Designing a Minibinder for an RNA 2',3'-Cyclic Phosphodiesterase

The surface covered by this binder is a patch of β-strands and adjoining loops, where aromatic side chains lie among many charged ones. It belongs to the RNA 2',3'-cyclic phosphodiesterase of Methanolobus chelungpuianus. All structures and binding outcomes described here come from computation, and none has been measured.

Target sequence: MVRTFIAVDLPEELRSRIAQIQSRFDDFKFKLVDPSLVHITMKFLGEVPEEQIGDIAKVMDGISYAPFEVSLRGVGAFPKPKFAKVVWIGCEGNFDGLHRLVEESLSPFGFRKDAHDFNAHATLARVKYLPKKNKEKFLQLIEELKDIEIGTMQADSIRLKRSTLTPEGPLYDTLHEVRLK

Starting 93-residue binder: MSEEDREELEELAEEFGKGGELVERFSRELKEAGIPNAVVMEDPEDSDLLTVYVPGYDAFSVSEEDFEKFLEILKEAKDDPEKAVELYDKLFR

Computed backbone of the complex, before any changes:
Amino acid sequence: MVRTFIAVDLPEELRSRIAQIQSRFDDFKFKLVDPSLVHITMKFLGEVPEEQIGDIAKVMDGISYAPFEVSLRGVGAFPKPKFAKVVWIGCEGNFDGLHRLVEESLSPFGFRKDAHDFNAHATLARVKYLPKKNKEKFLQLIEELKDIEIGTMQADSIRLKRSTLTPEGPLYDTLHEVRLK
Amino acid sequence: MSEEDREELEELAEEFGKGGELVERFSRELKEAGIPNAVVMEDPEDSDLLTVYVPGYDAFSVSEEDFEKFLEILKEAKDDPEKAVELYDKLFR
């Protein structure tokens, strides 16, 4: 079994800007995502049999979708800032069509469907502990950053990625890549 | 966690699959373990995980497989949120 997901990766030149934004959260006991691992998830597949990876890659090869510009803007939290579990940056671009094609193309494999509308985002941090005494400060920071301009990038490929947990955190490997055309 | 906060979390939990069999089971087991005001929902990023909001604590992500160990962590922490986070990090790294 291989823990896998499909994602658009962020380019290397955005890493220092991502780290700069993440540093605003240094006073909180959050687990910050390594800037090199920050990505935009299209679909989480979960635990997948190793023998099925090749079939998934072949299906991905059939996805045809034009590359598009992504605007990285705003910091928010899931499910809401008041009950934050995940701190994210917003990603604006032609993601809805791409997400639909990924869902449709992979439907024969029977992966779980998300119950919610797709929300393109890149995770910056996971909230492990946010005590009441720090919550007001956190909410003020989210309000300050909710419309911050972060940068732009091209979404020009999607990648099938493996997630491996280590004592130092997750490691990601690219199992397959499809260029958008 | 105020009563109003818990009610708002319950509304969010319905959006994230509160009616699911696992969510209902975990909610019941938390109540039986003496944590009746916890709110359980599907994890917003990983559908194989559940997110558990515990009063006075943070939110935790836990799988069905690890749920019994998670309950033991909450009991050991005895309302000490920093100890709960420490124990959680050791077990679920």

The starting design has no reliable modelled position on the target. Each mutant is made from the best design so far and compared with it. Swaps always refer to binder residues.

Mutant 1. Ala59Gly, in a loop, is predicted to be neutral. The swap removes a methyl group and allows the backbone more freedom. Neither version docks convincingly, so there are no contacts to compare, and Ala59 stays.

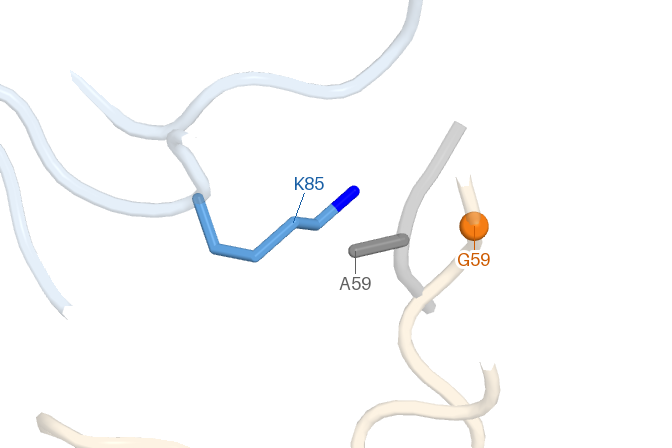
Ala59Gly near target Lys85, with the old side chain in gray, the new one in orange and target residues in blue. Throughout, dashed lines are the polar contacts of just the one model drawn; some don't hold up in repeat predictions, and the text doesn't count them.

Mutant 2. Glu82Arg, in helix 4, leaves predicted binding about the same. Although the charge is reversed, the arginine finds no lasting partner on the target, which may explain why it matters so little. The swap is not kept.

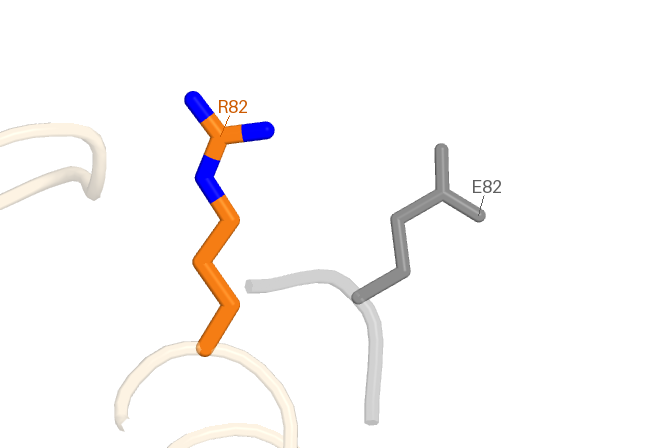
Glu82Arg, with the old binder overlaid on the new pose and no target residue near enough to draw.

Mutant 3. Asp5Lys, Leu12Arg and Glu15Ala, all in helix 1, are together predicted to impair binding. They make the helix more positive and remove a hydrophobic side chain. The placement remains uncertain, so contacts cannot explain the loss, and no single swap can be blamed. All three are dropped.

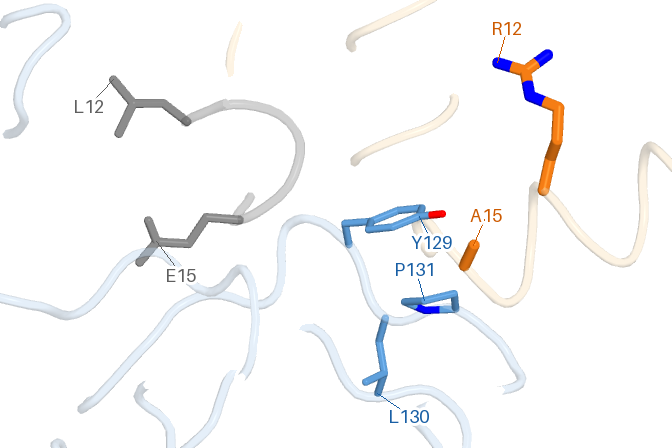
Glu15Ala and Leu12Arg with target Tyr129, Leu130 and Pro131, the old binder overlaid on the new pose.

Mutant 4. Tyr53Leu, in strand 2, underperforms in silico. Leucine keeps some hydrophobic bulk but has neither the ring nor the hydroxyl. Without a dependable pose, the loss cannot be traced to a contact. Tyr53 is retained.

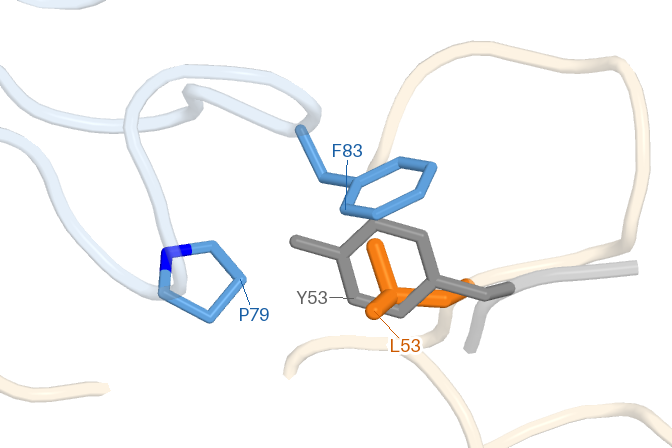
Tyr53Leu with target Pro79 and Phe83, the old binder overlaid on the new pose.

Mutant 5. Asp5Trp, in helix 1, is predicted to be deleterious. A small acid gives way to a large aromatic group, but the binder still fails to settle on the target, and the cause is unclear. The starting design remains the best so far.

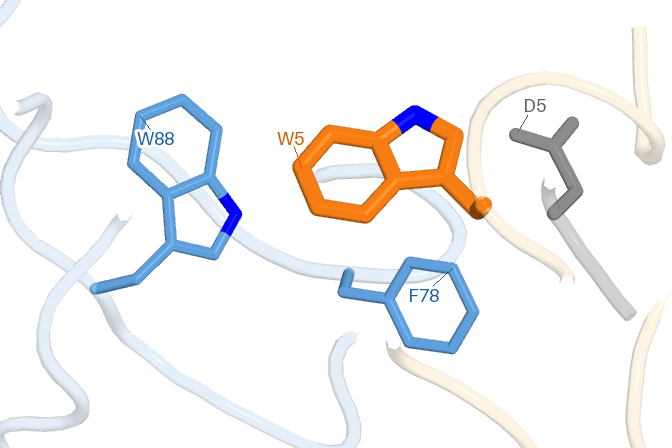
Asp5Trp with target Phe78 and Trp88, the old binder overlaid on the new pose.

Mutant 6. Leu91Tyr, in helix 4, is predicted to improve binding. The tyrosine makes no persistent contact with the target, so the interface does not account for the gain. An indirect effect on the binder's own packing is one possibility. This mutant becomes the best design so far.

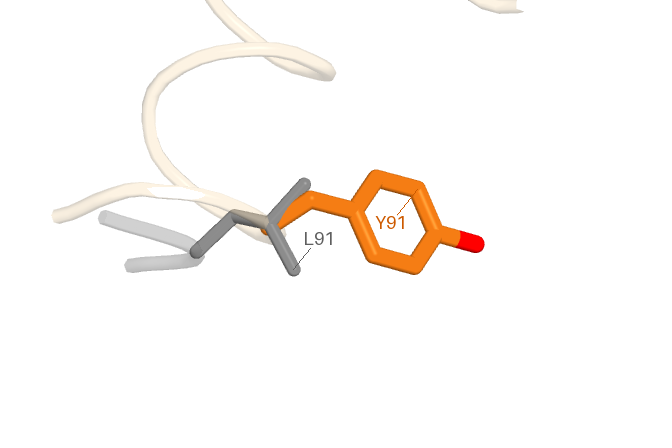
Leu91Tyr, with no target residue near enough to draw.

Mutant 7. With Asp46Met, in the loop between the binder's strands, the modelled interaction gets stronger. Asp46 forms a salt bridge with target Arg3 and lies against target Phe44. Methionine keeps the Phe44 contact and also packs against target Arg126, while binder Asp48 takes over the bridge to Arg3. Binder Pro44 gains contact with target Lys85 and a backbone hydrogen bond to target His116, and binder Glu42 is no longer close to the like charge of target Asp114. The loop seems to benefit from a division of labor, with a nonpolar side chain on the aromatic ring and a nearby acid on the arginine. Met46 is carried forward.

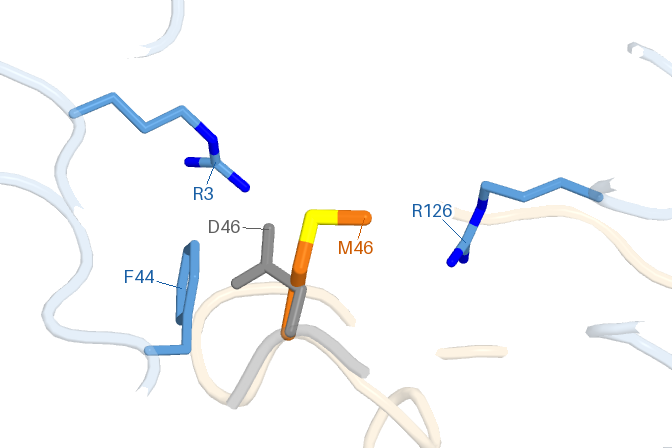
Asp46Met with target Arg3, Phe44 and Arg126.

Mutant 8. Glu42Pro, in strand 1, is predicted to be neutral. A salt bridge with target Arg112 is exchanged for packing against target Ala115. Elsewhere, binder Leu12 loses touch with target Pro79, and binder Glu82 with target Tyr129. The new packing may offset these losses, or the bridge may contribute little. Glu42 stays.

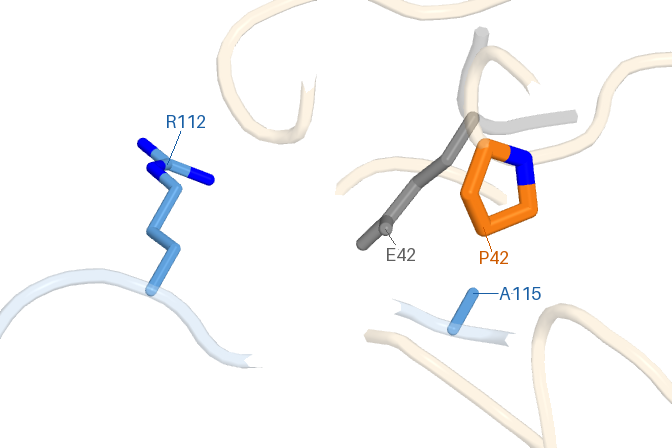
Glu42Pro with target Arg112 and Ala115.

Mutant 9. Asp48Ala, in the same loop as Met46, is predicted to impair binding severely. Asp48 pairs with target Arg3 and rests on target Phe44, whereas the alanine mutant has no reliable pose at all. With position 46 now uncharged, this aspartate probably serves as an anchor at Arg3. The swap is rejected.

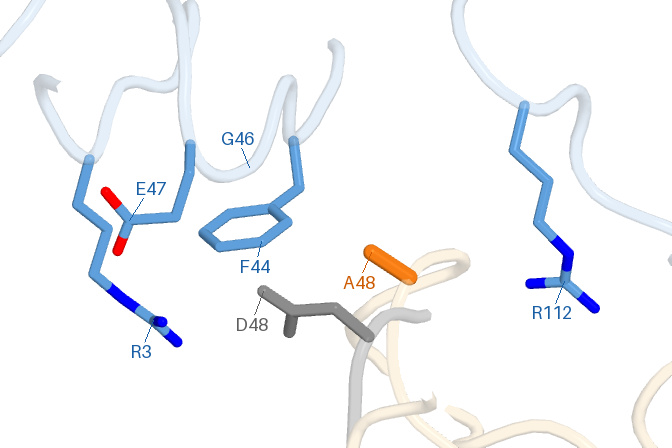
Asp48Ala with target Arg3, Phe44, Gly46, Glu47 and Arg112.

Mutant 10. Glu15Trp, in helix 1, underperforms in silico. Glu15 only grazes target Ala115, while tryptophan packs against target Phe78, Pro79 and His116, and the binder shifts. Binder Asp5 loses its salt bridge to target Lys82 and its contact with Phe83, and binder Glu8 loses its bridge to target Lys80. Binder Glu4 and Glu7 reach Phe83 instead, with Glu7 also pairing with Lys80. The bulky ring apparently gains its contacts at the price of a poorer overall fit, and it is not kept.

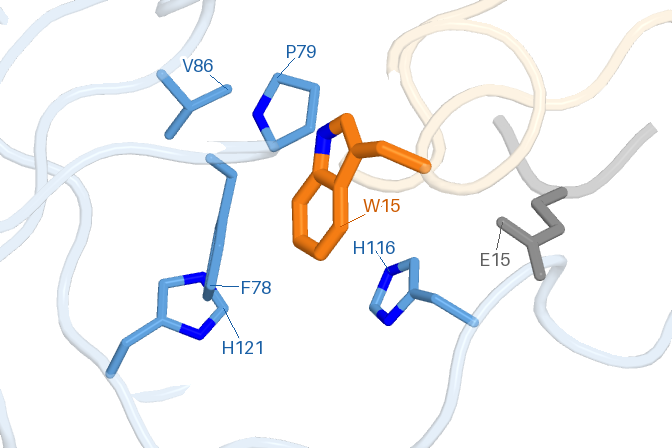
Glu15Trp with target Phe78, Pro79, Val86, His116 and His121, the old binder overlaid on the new pose.

Mutant 11. Phe16Tyr in helix 1, Met41Ile in strand 1 and Thr51His in strand 2 are together predicted to improve binding greatly. Phe16 lies on target Pro79 and His116, whereas tyrosine lies on Phe78 and His116 and adds a hydrogen bond to the latter. Met41 has no consistent contact, but isoleucine packs against target Phe78 and Pro79. Thr51 merely brushes target Lys85, while histidine packs on both Lys85 and Phe78.

Elsewhere, binder Leu22 meets target Arg112, and binder Glu42 meets target His116 while coming close to Asp114 again. Binder Pro44 gives up its Lys85 contact and its hydrogen bond to His116, and binder Leu12 leaves Pro79. All three new side chains converge on target Phe78, so enclosing that ring is a plausible source of the gain, although no swap can be credited alone. This is now the best design so far.

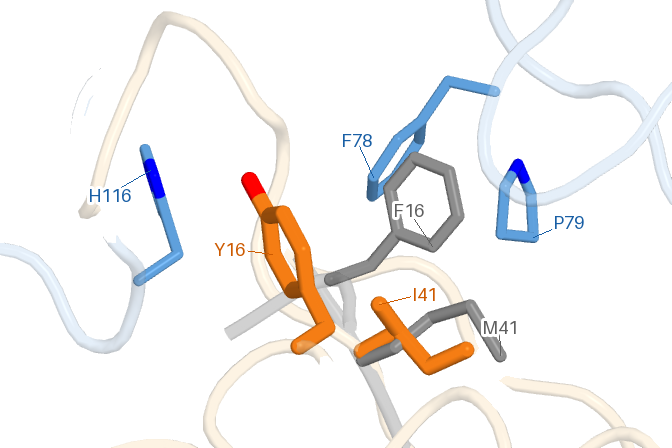
Phe16Tyr and Met41Ile with target Phe78, Pro79 and His116, the old binder overlaid on the new pose.

Mutant 12. Gly17Phe, in the loop after helix 1, makes little difference to predicted binding. Glycine scarcely reaches target Ala115. Phenylalanine packs on target Phe78, but binder Leu12 loses contact with target Phe83. The changes may cancel, or Phe78 may already be well covered. Gly17 stays.

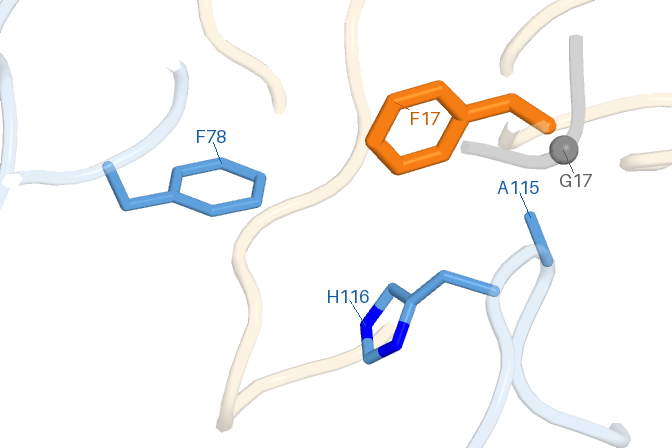
Gly17Phe with target Phe78, Ala115 and His116.

Mutant 13. With Tyr16Thr in helix 1, Leu22Ser in helix 2 and Asp48Glu in the loop between the strands, the modelled interaction gets weaker. Threonine loses the tyrosine's packing and hydrogen bond, and only skims target Ala115 and His116. Serine hardly reaches target Arg112, on which leucine packs. Glutamate keeps the negative charge but loses the bridge to target Arg3, making only glancing contact with Phe44 and Arg112. Binder Glu42 and Pro44 also part from target His116 and His121, respectively. Any of the swaps could be responsible, and none is kept.

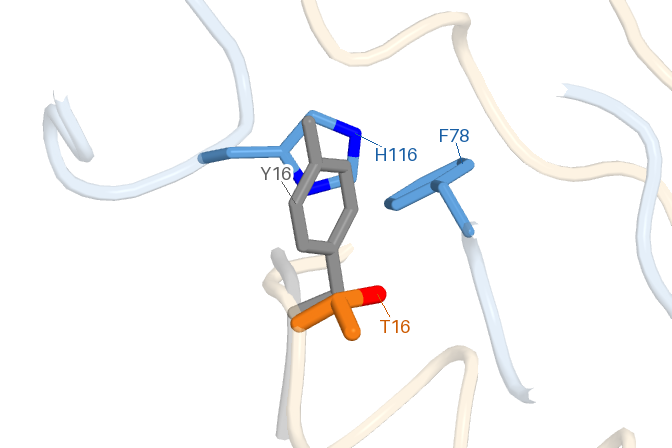
Tyr16Thr with target Phe78 and His116.

Mutant 14. Pro44Ile, in the loop after strand 1, is predicted to be neutral. Both side chains pack against target Phe78, Val86 and His121, which suggests that nonpolar bulk matters more here than the proline ring. Binder Arg93 gains a backbone hydrogen bond to target Lys128, while binder Glu42 loses contact with target His116 and binder Glu45 loses its hydrogen bond to target Thr123. Pro44 is retained.

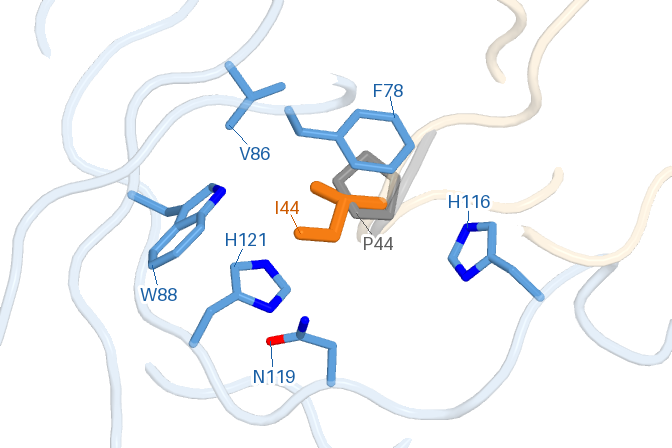
Pro44Ile with target Phe78, Val86, Trp88, His116, Asn119 and His121.

Mutant 15. Tyr53Glu, in strand 2, is predicted to be deleterious. Tyrosine packs on target Pro79 and Phe83 and hydrogen-bonds to the Phe83 backbone. Glutamate trades all this for a salt bridge with target Lys85. Binder Leu12 regains Pro79, but binder Pro44 leaves target His121, His51 leaves Phe78, and the backbone of Ala59 loses its hydrogen bond to Lys85. Since leucine also fares poorly here, the position probably needs tyrosine's ring, its hydroxyl or both. The swap is discarded.

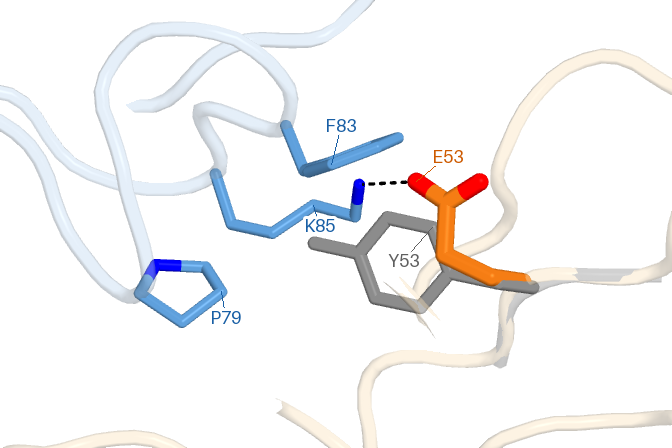
Tyr53Glu with target Pro79, Phe83 and Lys85.

The best design overall is mutant 11, which carries Phe16Tyr, Met41Ile, Asp46Met, Thr51His and Leu91Tyr. It far outperforms the starting design in silico, and its interface is modelled with confidence.

Final sequence: MSEEDREELEELAEEYGKGGELVERFSRELKEAGIPNAVVIEDPEMSDLLHVYVPGYDAFSVSEEDFEKFLEILKEAKDDPEKAVELYDKYFR

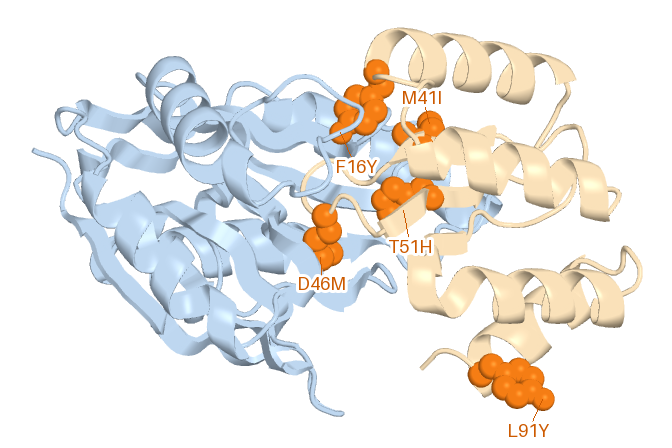
The final complex, with the target in pale blue, the binder in pale orange and the side chains that differ from the start as orange spheres.

For this target, the predictions favor aromatic and nonpolar side chains around its Phe78 and Pro79, supplied by binder Tyr16, Ile41, His51 and either proline or isoleucine at 44. They favor tyrosine at 53 against target Pro79 and Phe83, with Leu9 and Leu12 also covering Phe83 in the final model. At target Phe44 and Arg3, the preferred pairing is methionine at 46 with aspartate at 48. Tyr91 is favored too, for reasons the contacts do not reveal.

Binder acids meet the target's other basic residues: Asp5 and Glu8 at Lys82, Glu21 and Glu64 at Arg112, Asp43 and Glu45 at Arg126, and Asp89 at Lys128. Most of these are untested individually. The predictions argue against removing the acid at 48, trading Tyr53 for leucine or a salt bridge, and placing tryptophan at 5 or 15. Added contacts bring no predicted gain in the mutants where they displace ones the binder already has.